# Design review: a nanobody against an archease domain-containing protein

The target is a bacterial archease domain-containing protein, or possibly one domain of it: MPTLPHWQHFPHQADMGVRGHGETQAQAFEQAALAMTAVVTDPAGIEPREVIEIHCEAPETEILLYDFLNALVYEMAVGKRLFSRFEVRIEGEKLSATAWGEPVDVARHQPAVEVKGATFTQLQVARQPDGQWMAQCVLDI

The starting nanobody, numbered sequentially rather than by an antibody scheme, is: EVQLVESGGGLVQTGDSLRLSCAASGSTSDIFEMAWFRQAPGKQRELVARVTSDGRTDYADFAKVRFTISRDTAKQTVYLQMSSLRPEDTAVYYCAVRVGSSRYWGQGTQVTVSS

Co-folded model of the target and the binder:
């Protein structure tokens, strides 16, 4: 039976790994981004009322994932925002994405950590035996 | 708008050291990350090392022991110190920076390690 897009965390020493699954690479990327948000706070508590656009170009799919997640880290750090909805498109070496969220509200969101970056540790984009795509890496928190 | 100028490549022998430099100019206050990538003939471009604006570093496994990335924030320059070079390190080395959501690439500098 086909599995719906989903995400999970995995432990890695003192840091946290994020993993997304989907029928396409883009869906797996969207789920990896949700997994990253979930390290900070429950995504369901983030209102998707403000939008940003992200554009990345990289020679390999794993580097596209690294760049995409770090673009979100940048936007969270500089804009003091959290994101809960993502739409990703991947065409060759180019990625474009839309992310929806809102400014951080410490009382309502109760952020657990600040994500410092996506890393090269356990960075992987691969098609799994069941035909689904998986996208993952370890975050620096 | 960021412009990148790379230098320091060349022909060296196995066991030698090289220091690559990449100077960023233009709108450099928004640089989130500076990095080195490499591309050997017939292979895909791969990350070597990166350093963030707050000083955090990350290395590919092959680089962890032998290579050191550093930056001079006053000059907005990133360096790659390469030690104990091997023929398999032969590649074009590219400087890259991320500004906000965008990545910019240098033209690359050739490193050739002879046996």
């Amino acid at each position: 039976m086909p599995t719906l897009p989903h995400w999970q965390h995995f432990p890695h020493q003192a840091d946290m790994g994020v993993r997304g699954h989907g029928e396409t690479q883009a869906q797996a990327f969207e789920q990896a981004a949700l997994a990253m948000t979930a390290v900070v706070t429950d995504p369901a508590g983030i209102e998707p009322r403000e939008v940003i656009e992200i554009h990345c170009e990289a020679p390999e799919t794993e580097i596209l994932l690294y760049d995409f997640l770090n673009a979100l880290v940048y936007e969270m750090a500089v804009g003091k925002r959290l994101f809960s909805r993502f739409e990703v498109r991947i065409e060759g070496e180019k990625l474009s994405a839309t992310a929806w969220g809102e400014p951080v509200d410490v009382a309502r969101h109760q952020p657990a950590v600040e994500v410092k970056g996506a890393t090269f540790t356990q960075l992987q984009v691969a098609r799994q035996p069941d035909g689904q795509w998986m996208a993952q890496c370890v975050l620096d928190i | 708008e960021v412009q990148l100028v790379e230098s320091g490549g060349g022909l060296v022998q196995t066991g030698d050291s090289l220091r690559l430099s990449c100077a960023a100019s233009g709108s450099t206050s928004d640089i989130f990350e500076m990095a080195w990538f490499r591309q050997a003939p017939g292979k895909q471009r791969e990350l070597v090392a990166r350093v963030t604006s707050d000083g955090r570093t990350d290395y590919a496994d092959f680089a962890k022991v032998r290579f050191t990335i550093s930056r001079d924030t006053a000059k907005q320059t990133v360096y790659l110190q390469m030690s104990s070079l091997r023929p398999e390190d032969t590649a074009v080395y590219y400087c890259a920076v991320r500004v906000g959501s965008s990545r910019y690439w240098g033209q690359g500098t050739q490193v050739t390690v002879s046996s």

Every structure described here, and every gain, loss or lack of change, is a computational estimate rather than a measurement.

## Step 1: Asp58 to Tyr

Changing Asp58 to Tyr in the binder's CDR2 is predicted to be harmful, so the starting design remains the template, the best design so far. Asp58 hydrogen-bonds to the backbone of target Phe120 and rests against that residue. With Tyr, the nanobody cannot be placed reliably on the target. A bulky ring may be unable to reproduce the small carboxylate's approach to this loop.

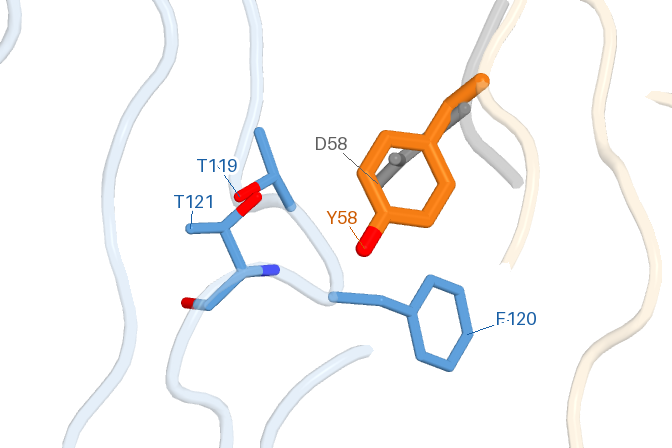
Binder Asp58 (gray) to Tyr (orange), with target Thr119, Phe120 and Thr121 in blue. Each close-up shows one of several predicted models, with close polar atoms joined by dashes; the discussion ignores those that don't recur across predictions.

## Step 2: Arg56 to Leu and Asp58 to Ser

Together, Arg56 to Leu and Asp58 to Ser in CDR2 are predicted to be harmful. In the template, Arg56 forms a salt bridge with target Asp140, lies against target Lys116 and hydrogen-bonds to its backbone. Leu cannot supply those polar interactions, and Ser may fall short of the target's Phe120 backbone. No dependable complex emerges, and either edit could be responsible.

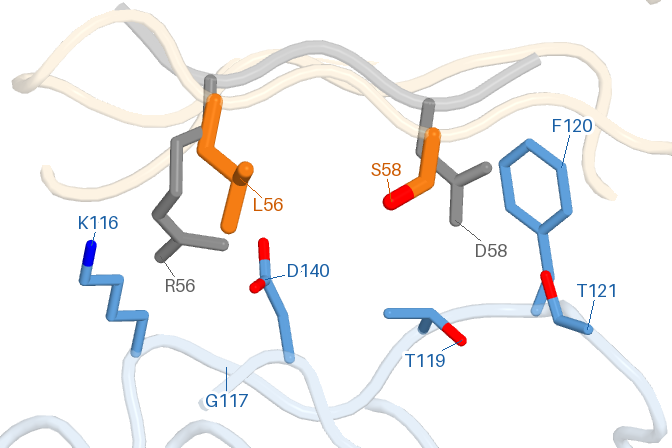
Arg56 to Leu and Asp58 to Ser, with target Lys116, Phe120, Thr121 and Asp140.

## Step 3: Gly100 to Phe

The CDR3 edit Gly100 to Phe is predicted to be harmful. Gly100 only grazes target Tyr74. An added ring could in principle stack on that tyrosine, yet the variant has no well-defined binding mode. The loop may need glycine's small size or backbone freedom.

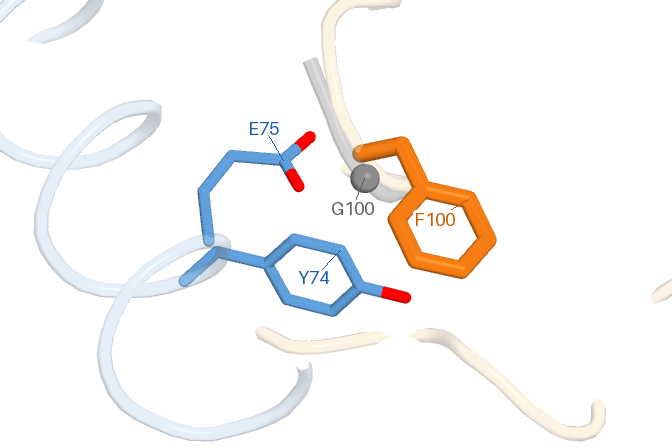
Gly100 to Phe, overlaid on the template's pose, with target Tyr74 and Glu75.

## Step 4: Arg98 to Met

Arg98 to Met, also in CDR3, is predicted to be helpful, and this variant becomes the template. Arg98 makes only glancing contact with target Tyr66, Asp67 and Asn70, whereas Met settles against Asn70. Elsewhere, binder Phe32, Phe37 and Ser101 gain packing against target Asn70, Phe120 and Ala71, respectively, while binder Asp58 keeps its hydrogen bond to Phe120 but loses its packing there. A flexible, uncharged side chain probably sits more easily on this target helix.

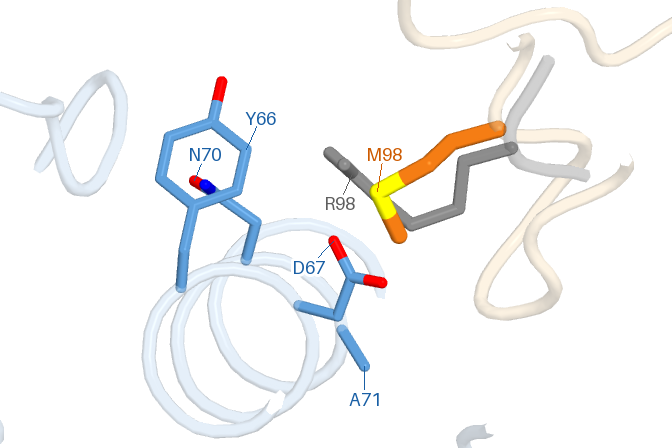
Arg98 to Met, with target Tyr66, Asp67, Asn70 and Ala71.

## Step 5: Phe32 to Tyr

In CDR1, Phe32 to Tyr is predicted to be harmless but brings no gain, so the template keeps Phe. Packing against target Asn70 and Tyr74 gives way to a hydrogen bond with the backbone of target Lys116. The new polar contact appears to roughly offset the lost packing.

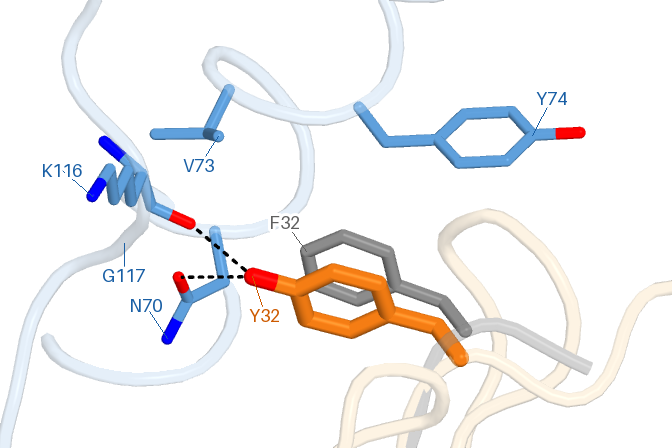
Phe32 to Tyr, with target Asn70, Val73, Tyr74, Lys116 and Gly117.

## Step 6: Gly100 to Glu

The prediction for Gly100 to Glu is a harmful one. Glycine's faint contact with target Tyr74 is replaced by an uncertain placement of the whole binder. Since an acid and an aromatic ring both do poorly, the cost may lie in giving up glycine itself.

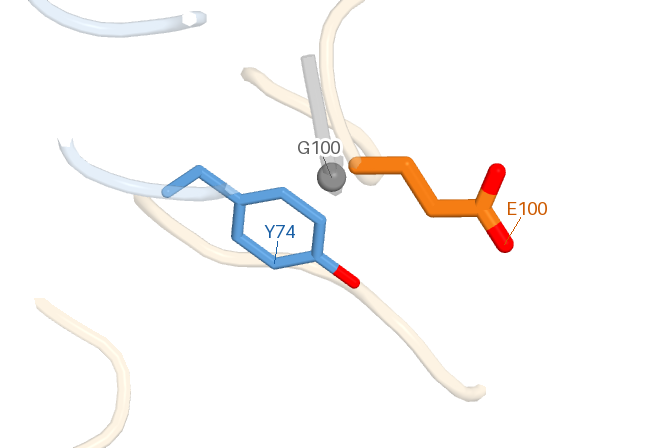
Gly100 to Glu, with target Tyr74.

## Step 7: Phe32 to His and Arg50 to Gly

Combining Phe32 to His in CDR1 with Arg50 to Gly in CDR2 is predicted to be harmless, with no advantage, and neither edit is kept. His32 hydrogen-bonds to the backbone of target Ala118 instead of leaning on target Asn70 and Tyr74. Gly50 loses arginine's hydrogen bond to target Tyr66 and finds no lasting partner.

The binder also shifts. Its Glu33 stops packing against Tyr66, meets target Thr119 and Phe120, and hydrogen-bonds to the Phe120 backbone. Binder Arg45 and Ser101 lose their packing against target Pro59 and Ala71, respectively. The even result seems to reflect compensation, so it does not show that Arg50 is idle.

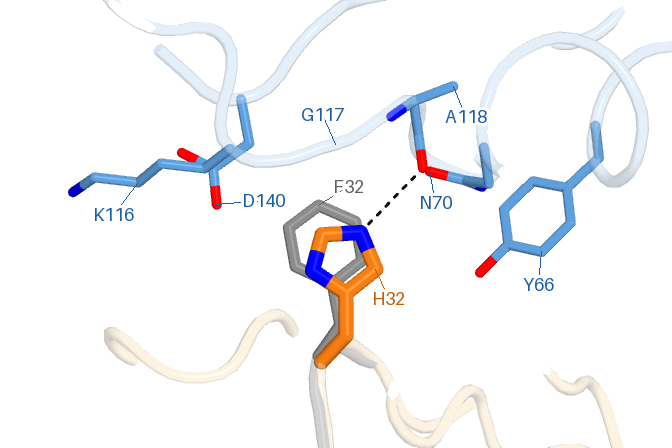
Phe32 to His, with the old binder overlaid on the new pose beside target Tyr66, Asn70, Lys116 and Ala118.

## Step 8: Gly100 to Trp

Gly100 to Trp is predicted to be very harmful. Where glycine just brushes target Tyr74, the largest side chain leaves the nanobody without a convincing docked position. This fits a CDR3 loop that accommodates bulk poorly at this point.

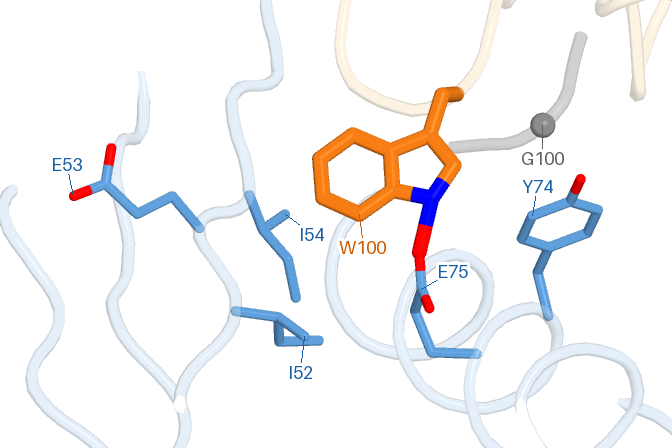
Gly100 to Trp, with target Ile52, Glu53, Ile54, Tyr74 and Glu75.

## Step 9: Glu33 to Trp

A strongly harmful effect is predicted for Glu33 to Trp in CDR1. Glu33 both lies against target Tyr66 and hydrogen-bonds to it, and the variant yields no trustworthy complex. Trp cannot accept a hydrogen bond as a carboxylate does, and it may also crowd the tyrosine.

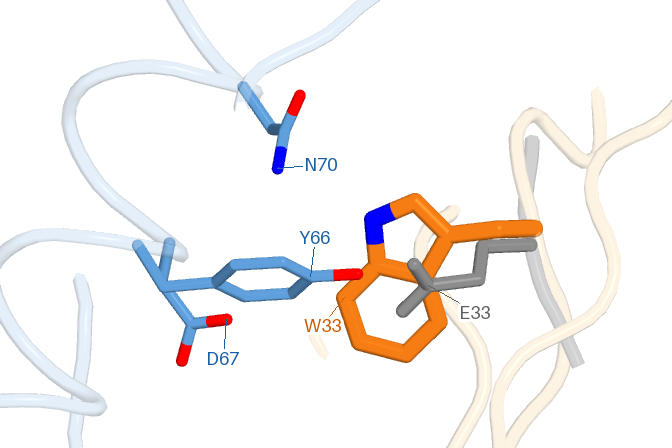
Glu33 to Trp, with target Tyr66, Asp67 and Asn70.

## Step 10: Arg103 to Phe

Changing Arg103 to Phe in CDR3 is predicted to be highly harmful. Arg103 presses against target Asp67 and forms a salt bridge with it. With Phe, the binding mode is unresolved, plausibly because a nonpolar ring leaves that acid without its countercharge.

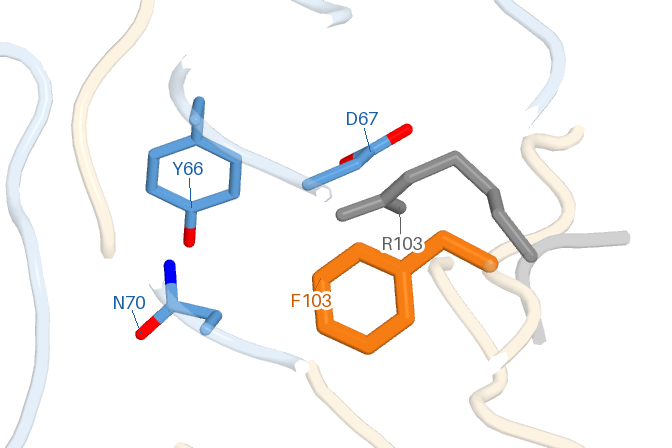
Arg103 to Phe, with target Tyr66, Asp67 and Asn70.

## Step 11: Asp58 to His and Gly100 to Trp

Asp58 to His paired with Gly100 to Trp is predicted to be very harmful. The edits replace a hydrogen-bond partner of the target's Phe120 backbone and the glycine beside target Tyr74, and no reliable arrangement results. Trp100 alone is already very harmful on this template, so the effect of His58 cannot be read.

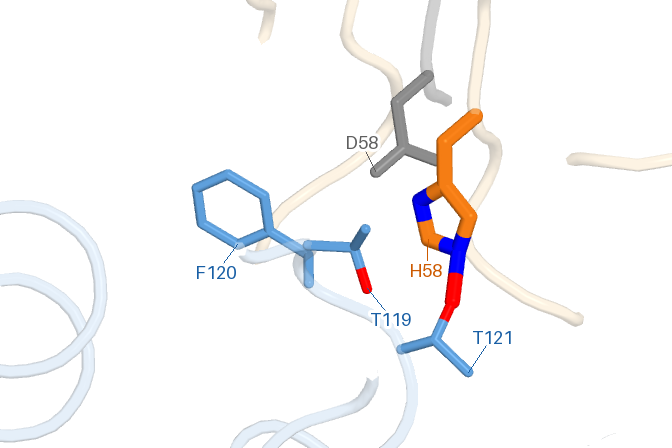
Asp58 to His, with target Thr119, Phe120 and Thr121.

## Step 12: Gly100 to Gln and Ser101 to Asp

The adjacent CDR3 edits Gly100 to Gln and Ser101 to Asp are predicted to be severely harmful. In the template, Gly100 skims target Tyr74 and Ser101 rests on target Ala71; the variant's placement is uncertain. Losing glycine could be to blame, as could setting a charge against alanine's nonpolar methyl group, and this step does not separate them.

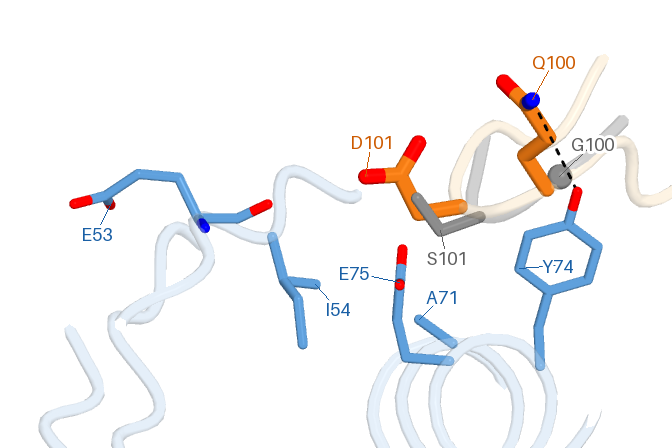
Gly100 to Gln and Ser101 to Asp, with target Glu53, Ile54, Ala71, Tyr74 and Glu75.

## Step 13: Arg56 to Lys and Asp58 to Glu

Made together, Arg56 to Lys and Asp58 to Glu are predicted to be very helpful, and both join Met98 in the template. Lys56 retains the salt bridge to target Asp140, although it gives up arginine's packing and backbone hydrogen bond with target Lys116 and sits near that residue's like charge. Glu58 hydrogen-bonds to the backbones of target Phe120 and Thr121 and to the Thr121 side chain, and it packs against Phe120. Binder Asp30 also gains a hydrogen bond to target Tyr74, and binder Arg50 gains packing against Phe120.

Glutamate's extra methylene plausibly lets the same charge reach more of the target loop, but neither edit is tested alone, so the credit belongs to the pair.

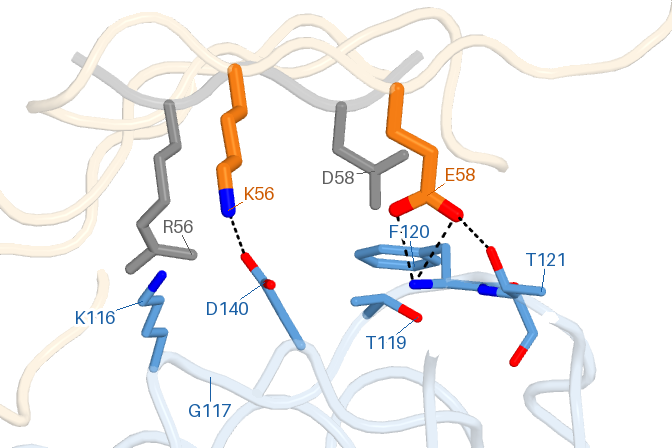
Arg56 to Lys and Asp58 to Glu, with target Lys116, Phe120, Thr121 and Asp140.

## Step 14: Ser101 to Pro

Ser101 to Pro in CDR3 is predicted to be helpful and is carried forward. Pro lies against target Ala71 and Tyr74, just as Ser does by this stage, and binder Arg45 gains packing against target Glu60. The contacts alone explain little. Proline's nonpolar ring may suit this patch better, or it may hold the loop in a favorable shape.

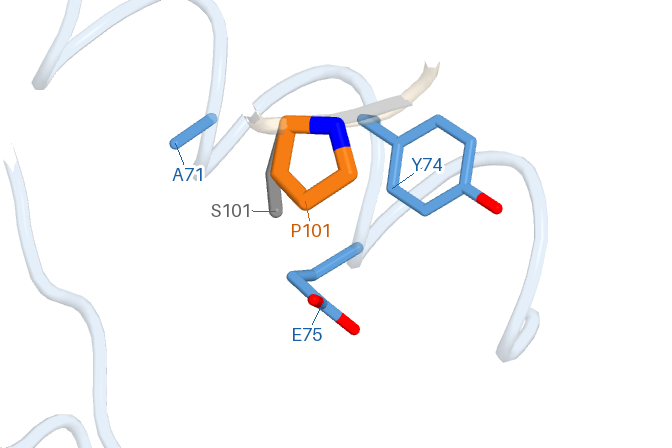
Ser101 to Pro, with target Ala71, Tyr74 and Glu75.

## Step 15: Arg103 to Trp

For Arg103 to Trp, the predicted effect is very harmful. The edit removes the salt-bridge partner of target Asp67, and the nanobody no longer has a clear position. Two aromatic replacements now fare alike, suggesting a need for arginine's charge, its slender shape or both.

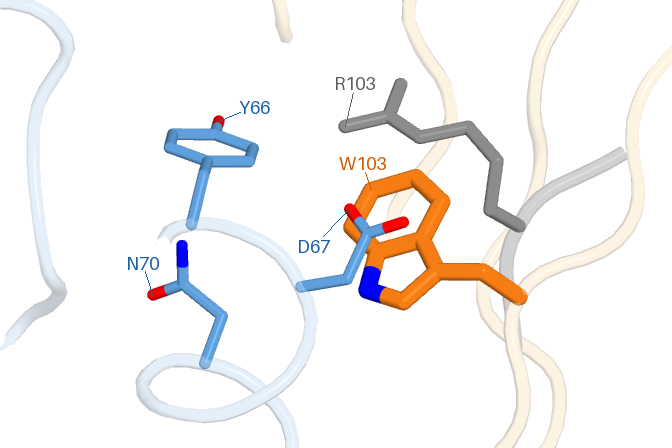
Arg103 to Trp, with target Tyr66, Asp67 and Asn70.

## Step 16: Gly100 to Trp

On the current template, Gly100 to Trp is predicted to be harmful and is not kept. This time the complex is interpretable: in place of glycine's light touch on target Tyr74, Trp packs against target Asn70, Ala71 and Tyr74. However, binder Asp30 loses its hydrogen bond to Tyr74, and binder Phe32 and Met98 both lose their packing against Asn70. The indole seems to displace contacts worth more than those it adds.

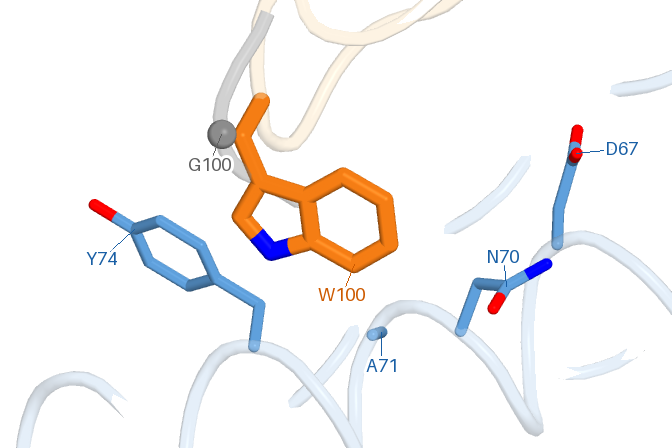
Gly100 to Trp, with target Asp67, Asn70, Ala71 and Tyr74.

## The resulting design

The best design is the template from step 14, carrying Arg56 to Lys, Asp58 to Glu, Arg98 to Met and Ser101 to Pro. It is predicted to be far better than the start, and its interface is modelled with confidence.

Its sequence is: EVQLVESGGGLVQTGDSLRLSCAASGSTSDIFEMAWFRQAPGKQRELVARVTSDGKTEYADFAKVRFTISRDTAKQTVYLQMSSLRPEDTAVYYCAVMVGPSRYWGQGTQVTVSS

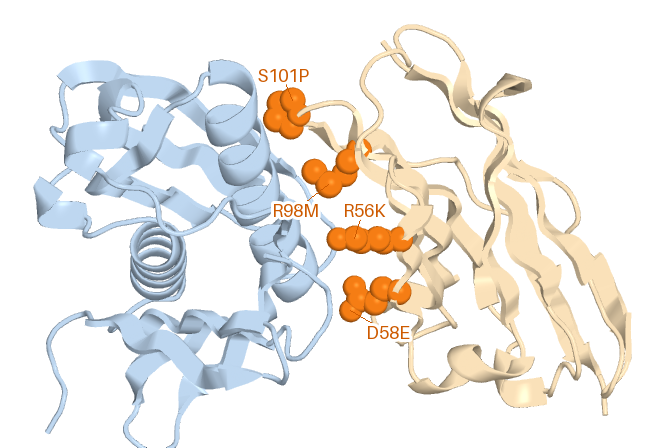
The final complex, with the target pale blue, the binder pale orange and the side chains that differ from the start as orange spheres.

## What this target wants from a binder

In CDR2, the predictions favor a positive residue at 56 facing target Asp140 and an acid at 58 that reaches target Phe120 and Thr121, with Lys and Glu the best pair tried. Along the target helix, they favor binder Glu33 hydrogen-bonding to Tyr66, binder Arg103 pairing with Asp67, an uncharged Met98 against Asn70, and a compact Pro101 against Ala71 and Tyr74.

The binder's framework residues Phe37, Leu47 and Trp105 cover the target's nonpolar Pro59, Ile63 and Phe120 between them, while its Gln44 and Arg45 engage target Glu60. None of these is edited, so their preferences remain untested. Binder position 32 tolerates Tyr, or His together with Gly50, without benefit.

The predictions argue against replacing Gly100 and against the aromatic residues tried at binder positions 33, 58 and 103. Overall, they favor modest changes of reach and shape that preserve the existing salt bridges.